# A minibinder against an ACT domain-containing protein from Planctomycetota

Target sequence: MEVVRVPEFSIYLADRPGELAGVLEALAAAGAKVTALSVVETVNGVDRKGLVRLIGEPAEAIRRVCESVADTGAGPVSESEVLVVSLGEHPGRFREVAVRLADERVNVRYLYQCPSMMGEGARFVLRVEDPAKAEEIVRDLTLPASGTETGLGGAAGAA

Starting binder: GVSYDVARKIMLAIEENKKEMLEIAEIFKDADKENVKEKAEEARKKVDEIIEKLEKKVDPKDPEALRRIKNAKNSMLTQIAMIVLWILQN

All structures were computed rather than measured, so every effect on binding is a prediction.

## Edges of the interface

The K37→R + K73→H + Q89→H variant was predicted to bind about as tightly as the parent sequence (the best design so far), which was kept. The binder shifted, with R37 preserving the salt bridge to target E25 and also reaching target A21. H73 had a hydrogen bond to target E41 in place of lysine's salt bridge, but no longer put a like charge near target R48. H89, like glutamine, lay against target A28 and hydrogen-bonded to the target backbone at A32.

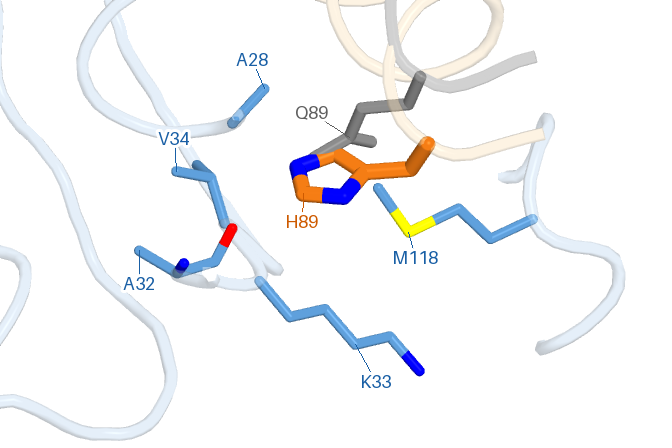
Q89→H near target A28, A32, V34 and M118, with the old side chain gray, the new one orange and target residues blue. The close-ups each come from a single predicted structure, whose polar contacts are dashed; the text goes by what most predictions agree on, which may be fewer bonds.

Predicted binding of the I27→V variant was essentially unchanged, and it was not adopted. Neither side chain at this helix 1 position made lasting contact with the target.

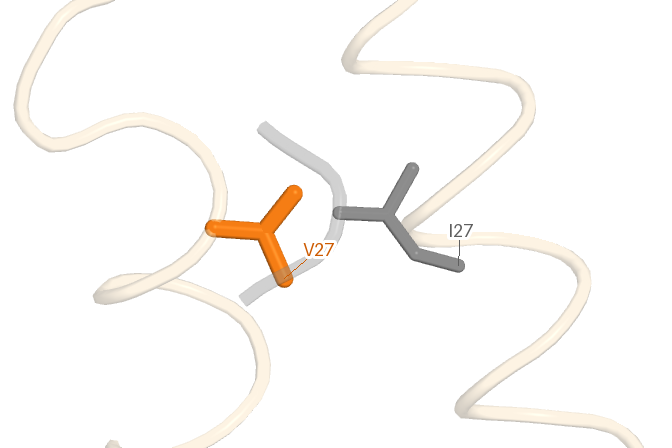
I27→V, with no target residue close enough to be drawn.

## Helix 3 and the binder's N-terminus

The E41→L + L77→P + A81→I form was predicted to perform worse than the parent sequence and was dropped. It could not be placed reliably on the target. In the parent, L77 and A81 of helix 3 rested against target V39 and L37, respectively. Proline may have disrupted that helix and isoleucine may have crowded a space suited to alanine, but neither was tested alone.

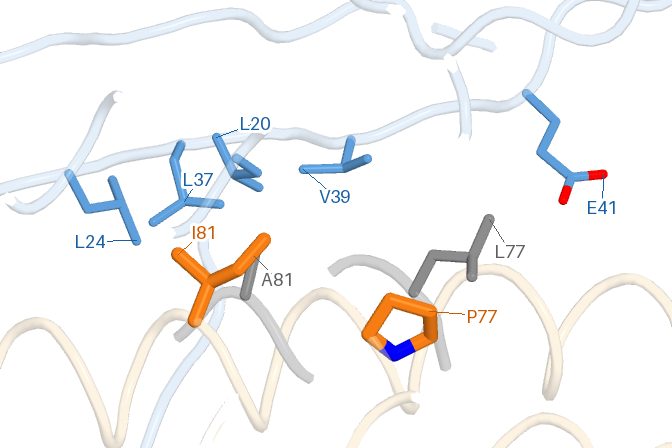
A81→I and L77→P beside target L20, L24, L37, V39 and E41.

V2→I appeared neutral in the predictions and was not kept. Both residues, in the binder's N-terminal loop, lacked persistent target contacts.

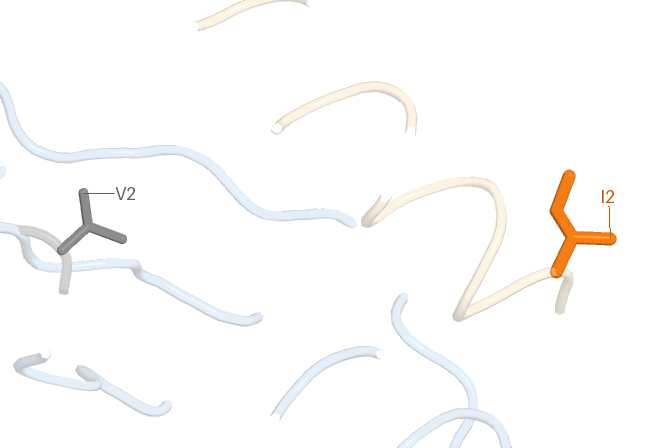
V2→I, with the old binder laid onto the new pose and no target residue near enough to show.

The V2→F + T78→I + W86→I variant was predicted to bind far less tightly than the parent sequence and was discarded. No dependable binding geometry emerged. Binder T78 had lain against target S38 and hydrogen-bonded to the target backbone at V39, while W86 had covered target M117 and M118. Isoleucine lacks both threonine's hydroxyl and tryptophan's broad ring, so either loss could have contributed.

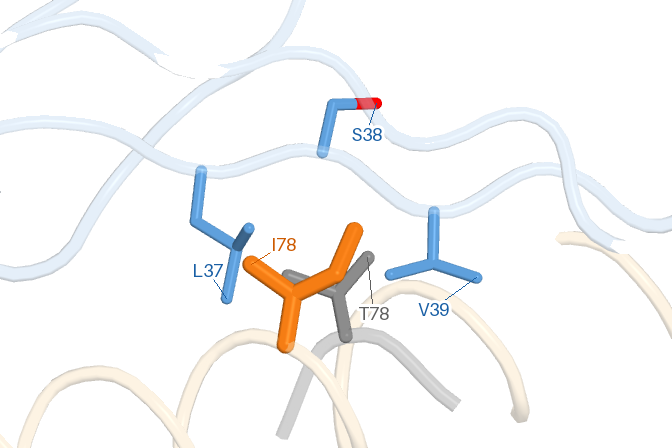
T78→I opposite target L37, S38 and V39.

Modelled binding of the D48→Y + W86→L + L88→N variant was impaired, and the parent sequence stood. Its placement was also uncertain. Binder D48 had no stable target contact, but L88 had sat against target L24 and E25. A polar asparagine plausibly suited that leucine neighbour poorly, and shrinking W86 may have added to the cost.

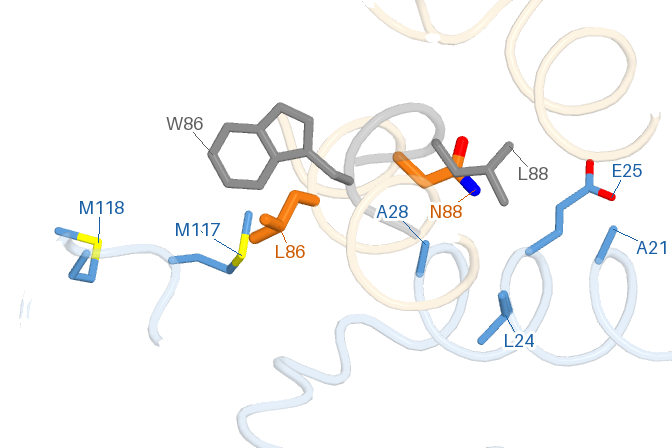
L88→N and W86→L near target A21, L24, E25, A28, M117 and M118.

## Helix 2 opposite target E25

The K37→R form was predicted to outperform the parent sequence and replaced it. In a shifted pose, arginine maintained the salt bridge to target E25 and added contact with target A21. Its longer reach and broad guanidinium group may fit this acidic spot on the target helix better than lysine does. The histidines that accompanied it earlier had presumably masked the benefit.

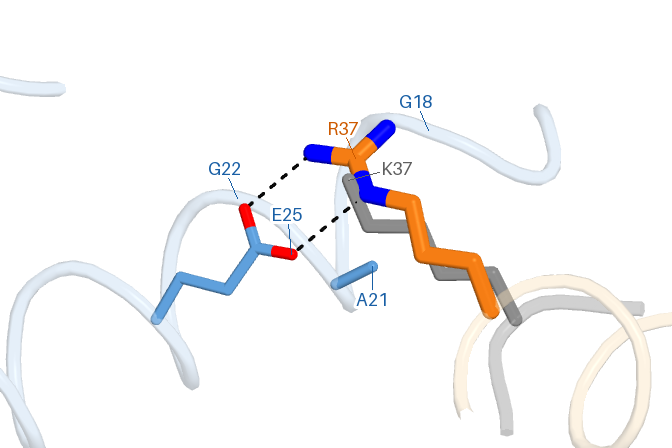
K37→R facing target G18, A21, G22 and E25.

V36→I appeared to leave predicted binding about level and was not carried forward. Isoleucine grazed target E25, where valine had made no steady contact. The binder moved, and R37 exchanged its packing against target A21 for packing against E25.

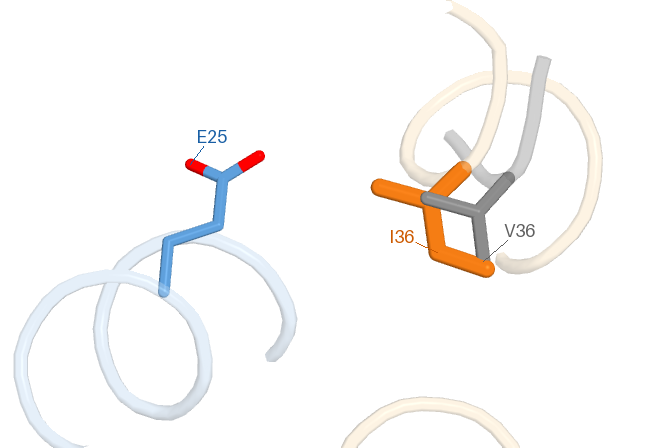
V36→I next to target E25.

The A7→N + R37→M + L77→I variant was predicted to bind less tightly than the parent sequence and was set aside. M37 touched target E25 but, being uncharged, could not form the salt bridge. N7 lost alanine's contact with target F94, while I77 still met target V39. As the binder shifted, helix 3 gained contacts with target L24 and L27, but binder E41 left target P17 and K73 stopped packing against target E41. The missing salt bridge was one likely cost.

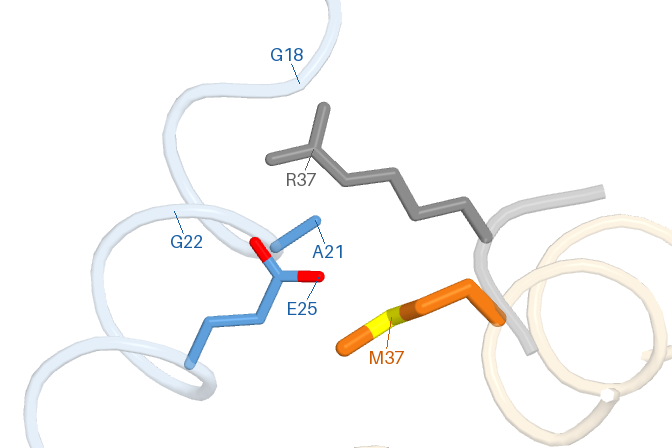
R37→M facing target G18, A21, G22 and E25.

## The central contact surface and its flanks

Predicted binding of the I80→R + M82→Y variant was improved, and it became the parent sequence. Y82 kept methionine's contacts with target L37 and P115, traded target M117 for A36, and hydrogen-bonded to the backbone of L37. R80 only brushed target L20. The pose changed, pairing binder R44 with target E41 and binder E41 with the target backbone at G18, although contacts with target A21 and A28 lapsed. Tyrosine's ring and hydroxyl plausibly suited a strand offering both nonpolar surface and backbone polar groups, but its share of the gain was not isolated.

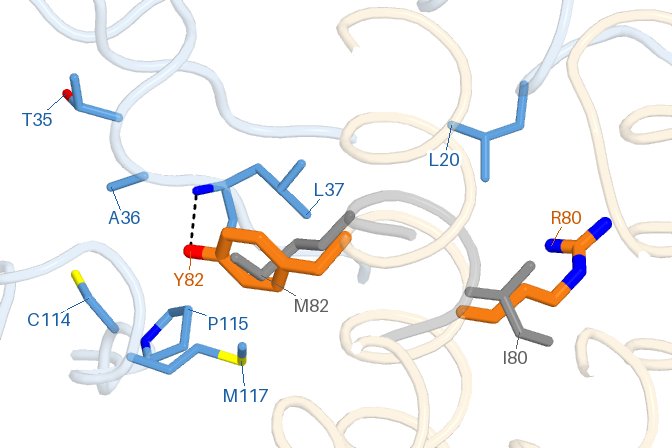
M82→Y and I80→R near target L20, A36, L37, P115 and M117.

The K9→L + R44→W + K70→T form fared worse than the parent sequence in the modelling and was dropped. W44 lay against target D15 and P17 but gave up arginine's salt bridges to target D15 and E41. T70 lost lysine's faint contact with target E41, and binder position 9 stayed clear of the target. The binder also shifted, losing its hydrogen bond at target G18 while gaining one at V34. Removing positive charge beside acidic residues probably outweighed the new contacts.

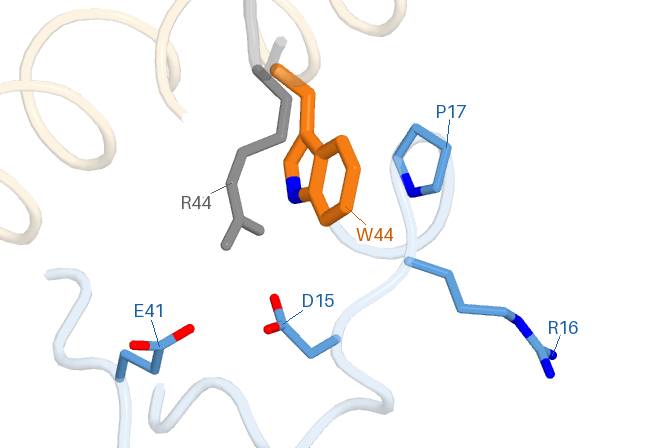
R44→W beside target D15, R16, P17 and E41.

K9→R + W86→Y appeared neutral for predicted binding, so the parent sequence remained. R9 made no lasting target contact. W86 had by then ceased to engage the target steadily, and the contact Y86 made with target M117 brought no evident advantage.

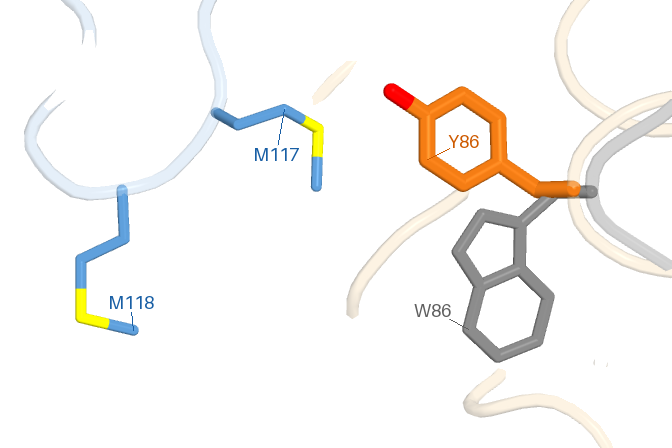
W86→Y near target M117 and M118.

The R37→K + K45→E + Y82→M variant was predicted to bind less tightly than the parent sequence and was not kept. M82 still met target L37 and P115 but lacked the contact with A36 and the backbone hydrogen bond. K37 retained the salt bridge to target E25 and touched target A21, so reaching A21 was not unique to arginine. Binder position 45 had no steady contact either way. The result was consistent with preferences for R37 and Y82, without separating them.

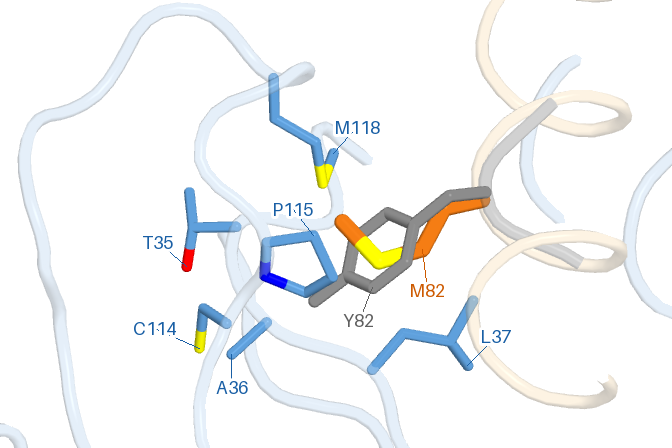
Y82→M beside target A36, L37, P115 and M118.

Computed binding of the K9→R + I24→V + V84→M variant was improved, making it the new parent sequence. M84 kept valine's contact with target L24 and extended to target A21, whereas binder positions 9 and 24 stayed off the interface. With the accompanying shift, binder I14 met target Q113, R37 regained target A21 and Q89 regained target A28, though the hydrogen bond at target G18 was lost. The longer, flexible methionine may have filled the space along the target helix better, but it was not tested alone.

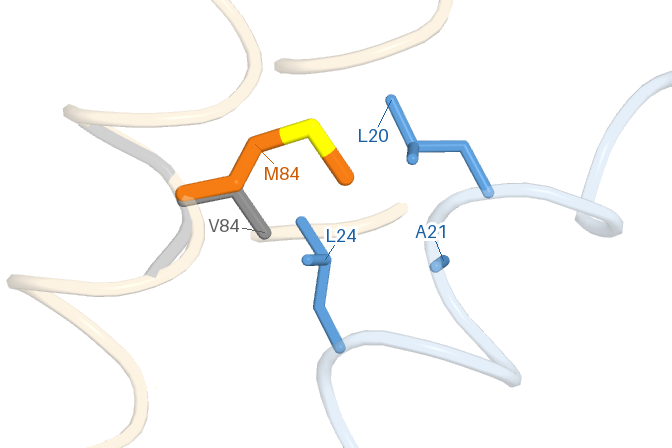
V84→M against target L20, A21 and L24.

## The periphery of the binding site

The K70→Q form was predicted to perform worse than the parent sequence and was discarded. Both side chains only skimmed target E41, but the binder moved and Q89 lost contact with target A28. The local contacts did not explain the decline, though lysine may have supplied a longer-range attraction to the glutamate.

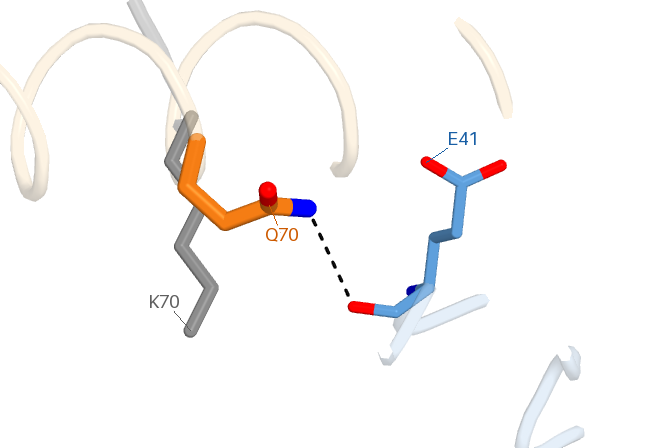
K70→Q near target E41.

V6→Q + R8→K + K70→Q appeared to compromise predicted binding severely and was dropped. Unlike valine, Q6 engaged the target, touching N107 and V108 and hydrogen-bonding to the backbone at V106 and V108. Q70 hydrogen-bonded to target E41, and K8 made no steady contact. In the altered pose, helix 1 gained contacts with target R95, A98 and V108, but I14 left target Q113 and R37 lost both target A21 and the salt bridge to E25. The new contacts seemed to come at the expense of more valuable ones.

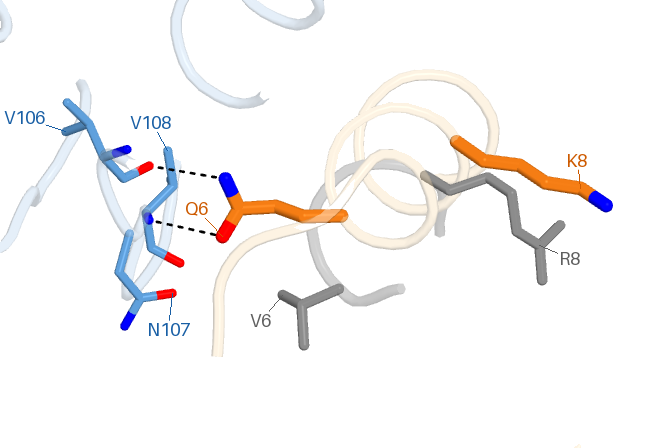
V6→Q and R8→K near target V106, N107 and V108, with the old binder laid onto the new pose.

The K29→L + D30→G variant was predicted to bind about as tightly as the parent sequence, which was retained. These binder loop positions had no persistent target contact before or after replacement.

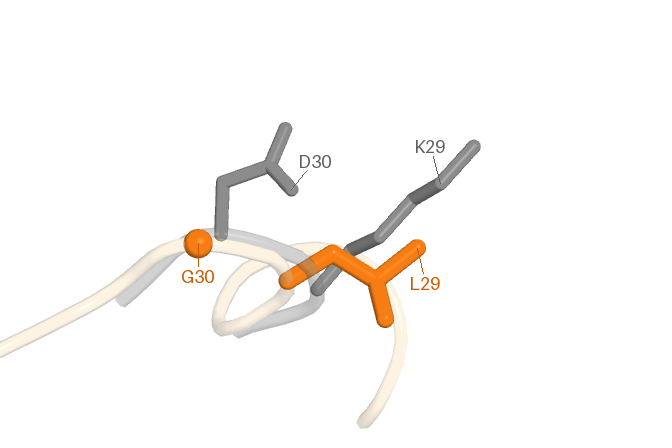
K29→L and D30→G, with no target residue within drawing range.

Expected binding of the K18→R + R37→L variant was impaired, and it was not adopted. Binder position 18 stayed off the interface. Leucine at position 37 touched target P17 instead of A21 and could not pair with target E25. The binder shifted, M84 moved from target L24 to L20, and Q89 lost its hydrogen bond at target A32. As with methionine, removing the charge at position 37 was a likely cause.

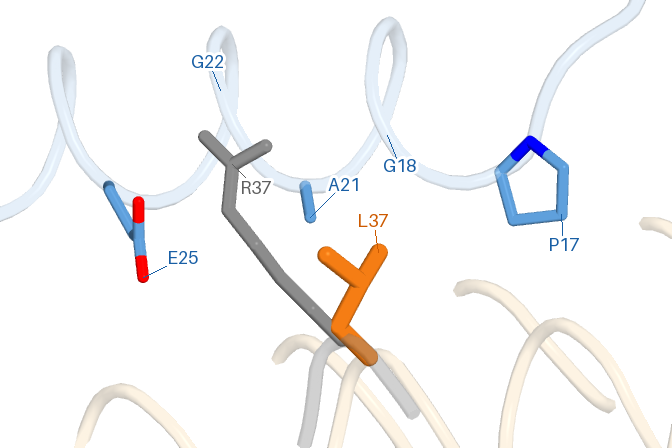
R37→L near target P17, G18, A21, G22 and E25.

## The complete interface

The best design carried K9→R + I24→V + K37→R + I80→R + M82→Y + V84→M. It was predicted to bind far better than the starting binder, with a confidently modelled interface.

Final binder: GVSYDVARRIMLAIEENKKEMLEVAEIFKDADKENVREKAEEARKKVDEIIEKLEKKVDPKDPEALRRIKNAKNSMLTQRAYIMLWILQN

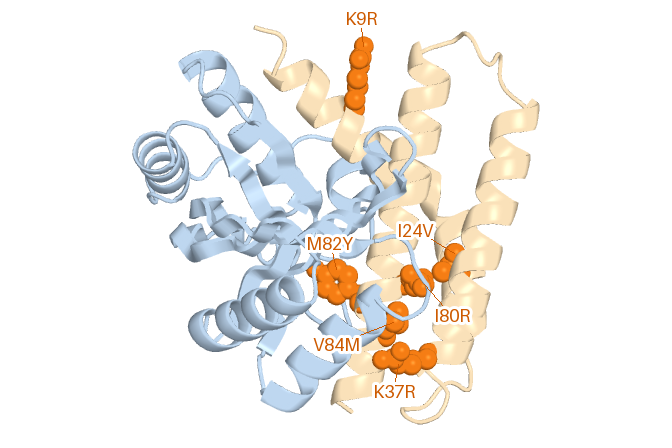
The final complex, with the target pale blue, the binder pale orange and side chains that differ from the start as orange spheres.

The predictions favored an intact helix 3 with nonpolar side chains at binder positions 77, 81, 84, 85 and 88, covering target V39, L37, A21, L24 and V34. Alanine at 81 and methionine at 84 served in the best design. Binder N74, T78, Y82 and Q89 added hydrogen bonds to the target backbone, with tyrosine also providing broad packing. Helix 1 contributed through Y4, I10, M11 and I14, against target V99, L111, F94 and Q113.

Around this core, the predictions favored positive charges facing the target's acidic residues: R37 at E25, R44 at D15 and E41, and K70 and K73 near E41. Only the preferences for arginine over lysine at 37 and lysine over glutamine at 70 were isolated by single replacements.

The predictions argued against neutralizing binder positions 37, 44 or 70. On the evidence of combined replacements, they also disfavored proline at 77, losing the hydroxyl at 78, a polar residue at 88, and new helix 1 contacts that displace the salt bridge to target E25.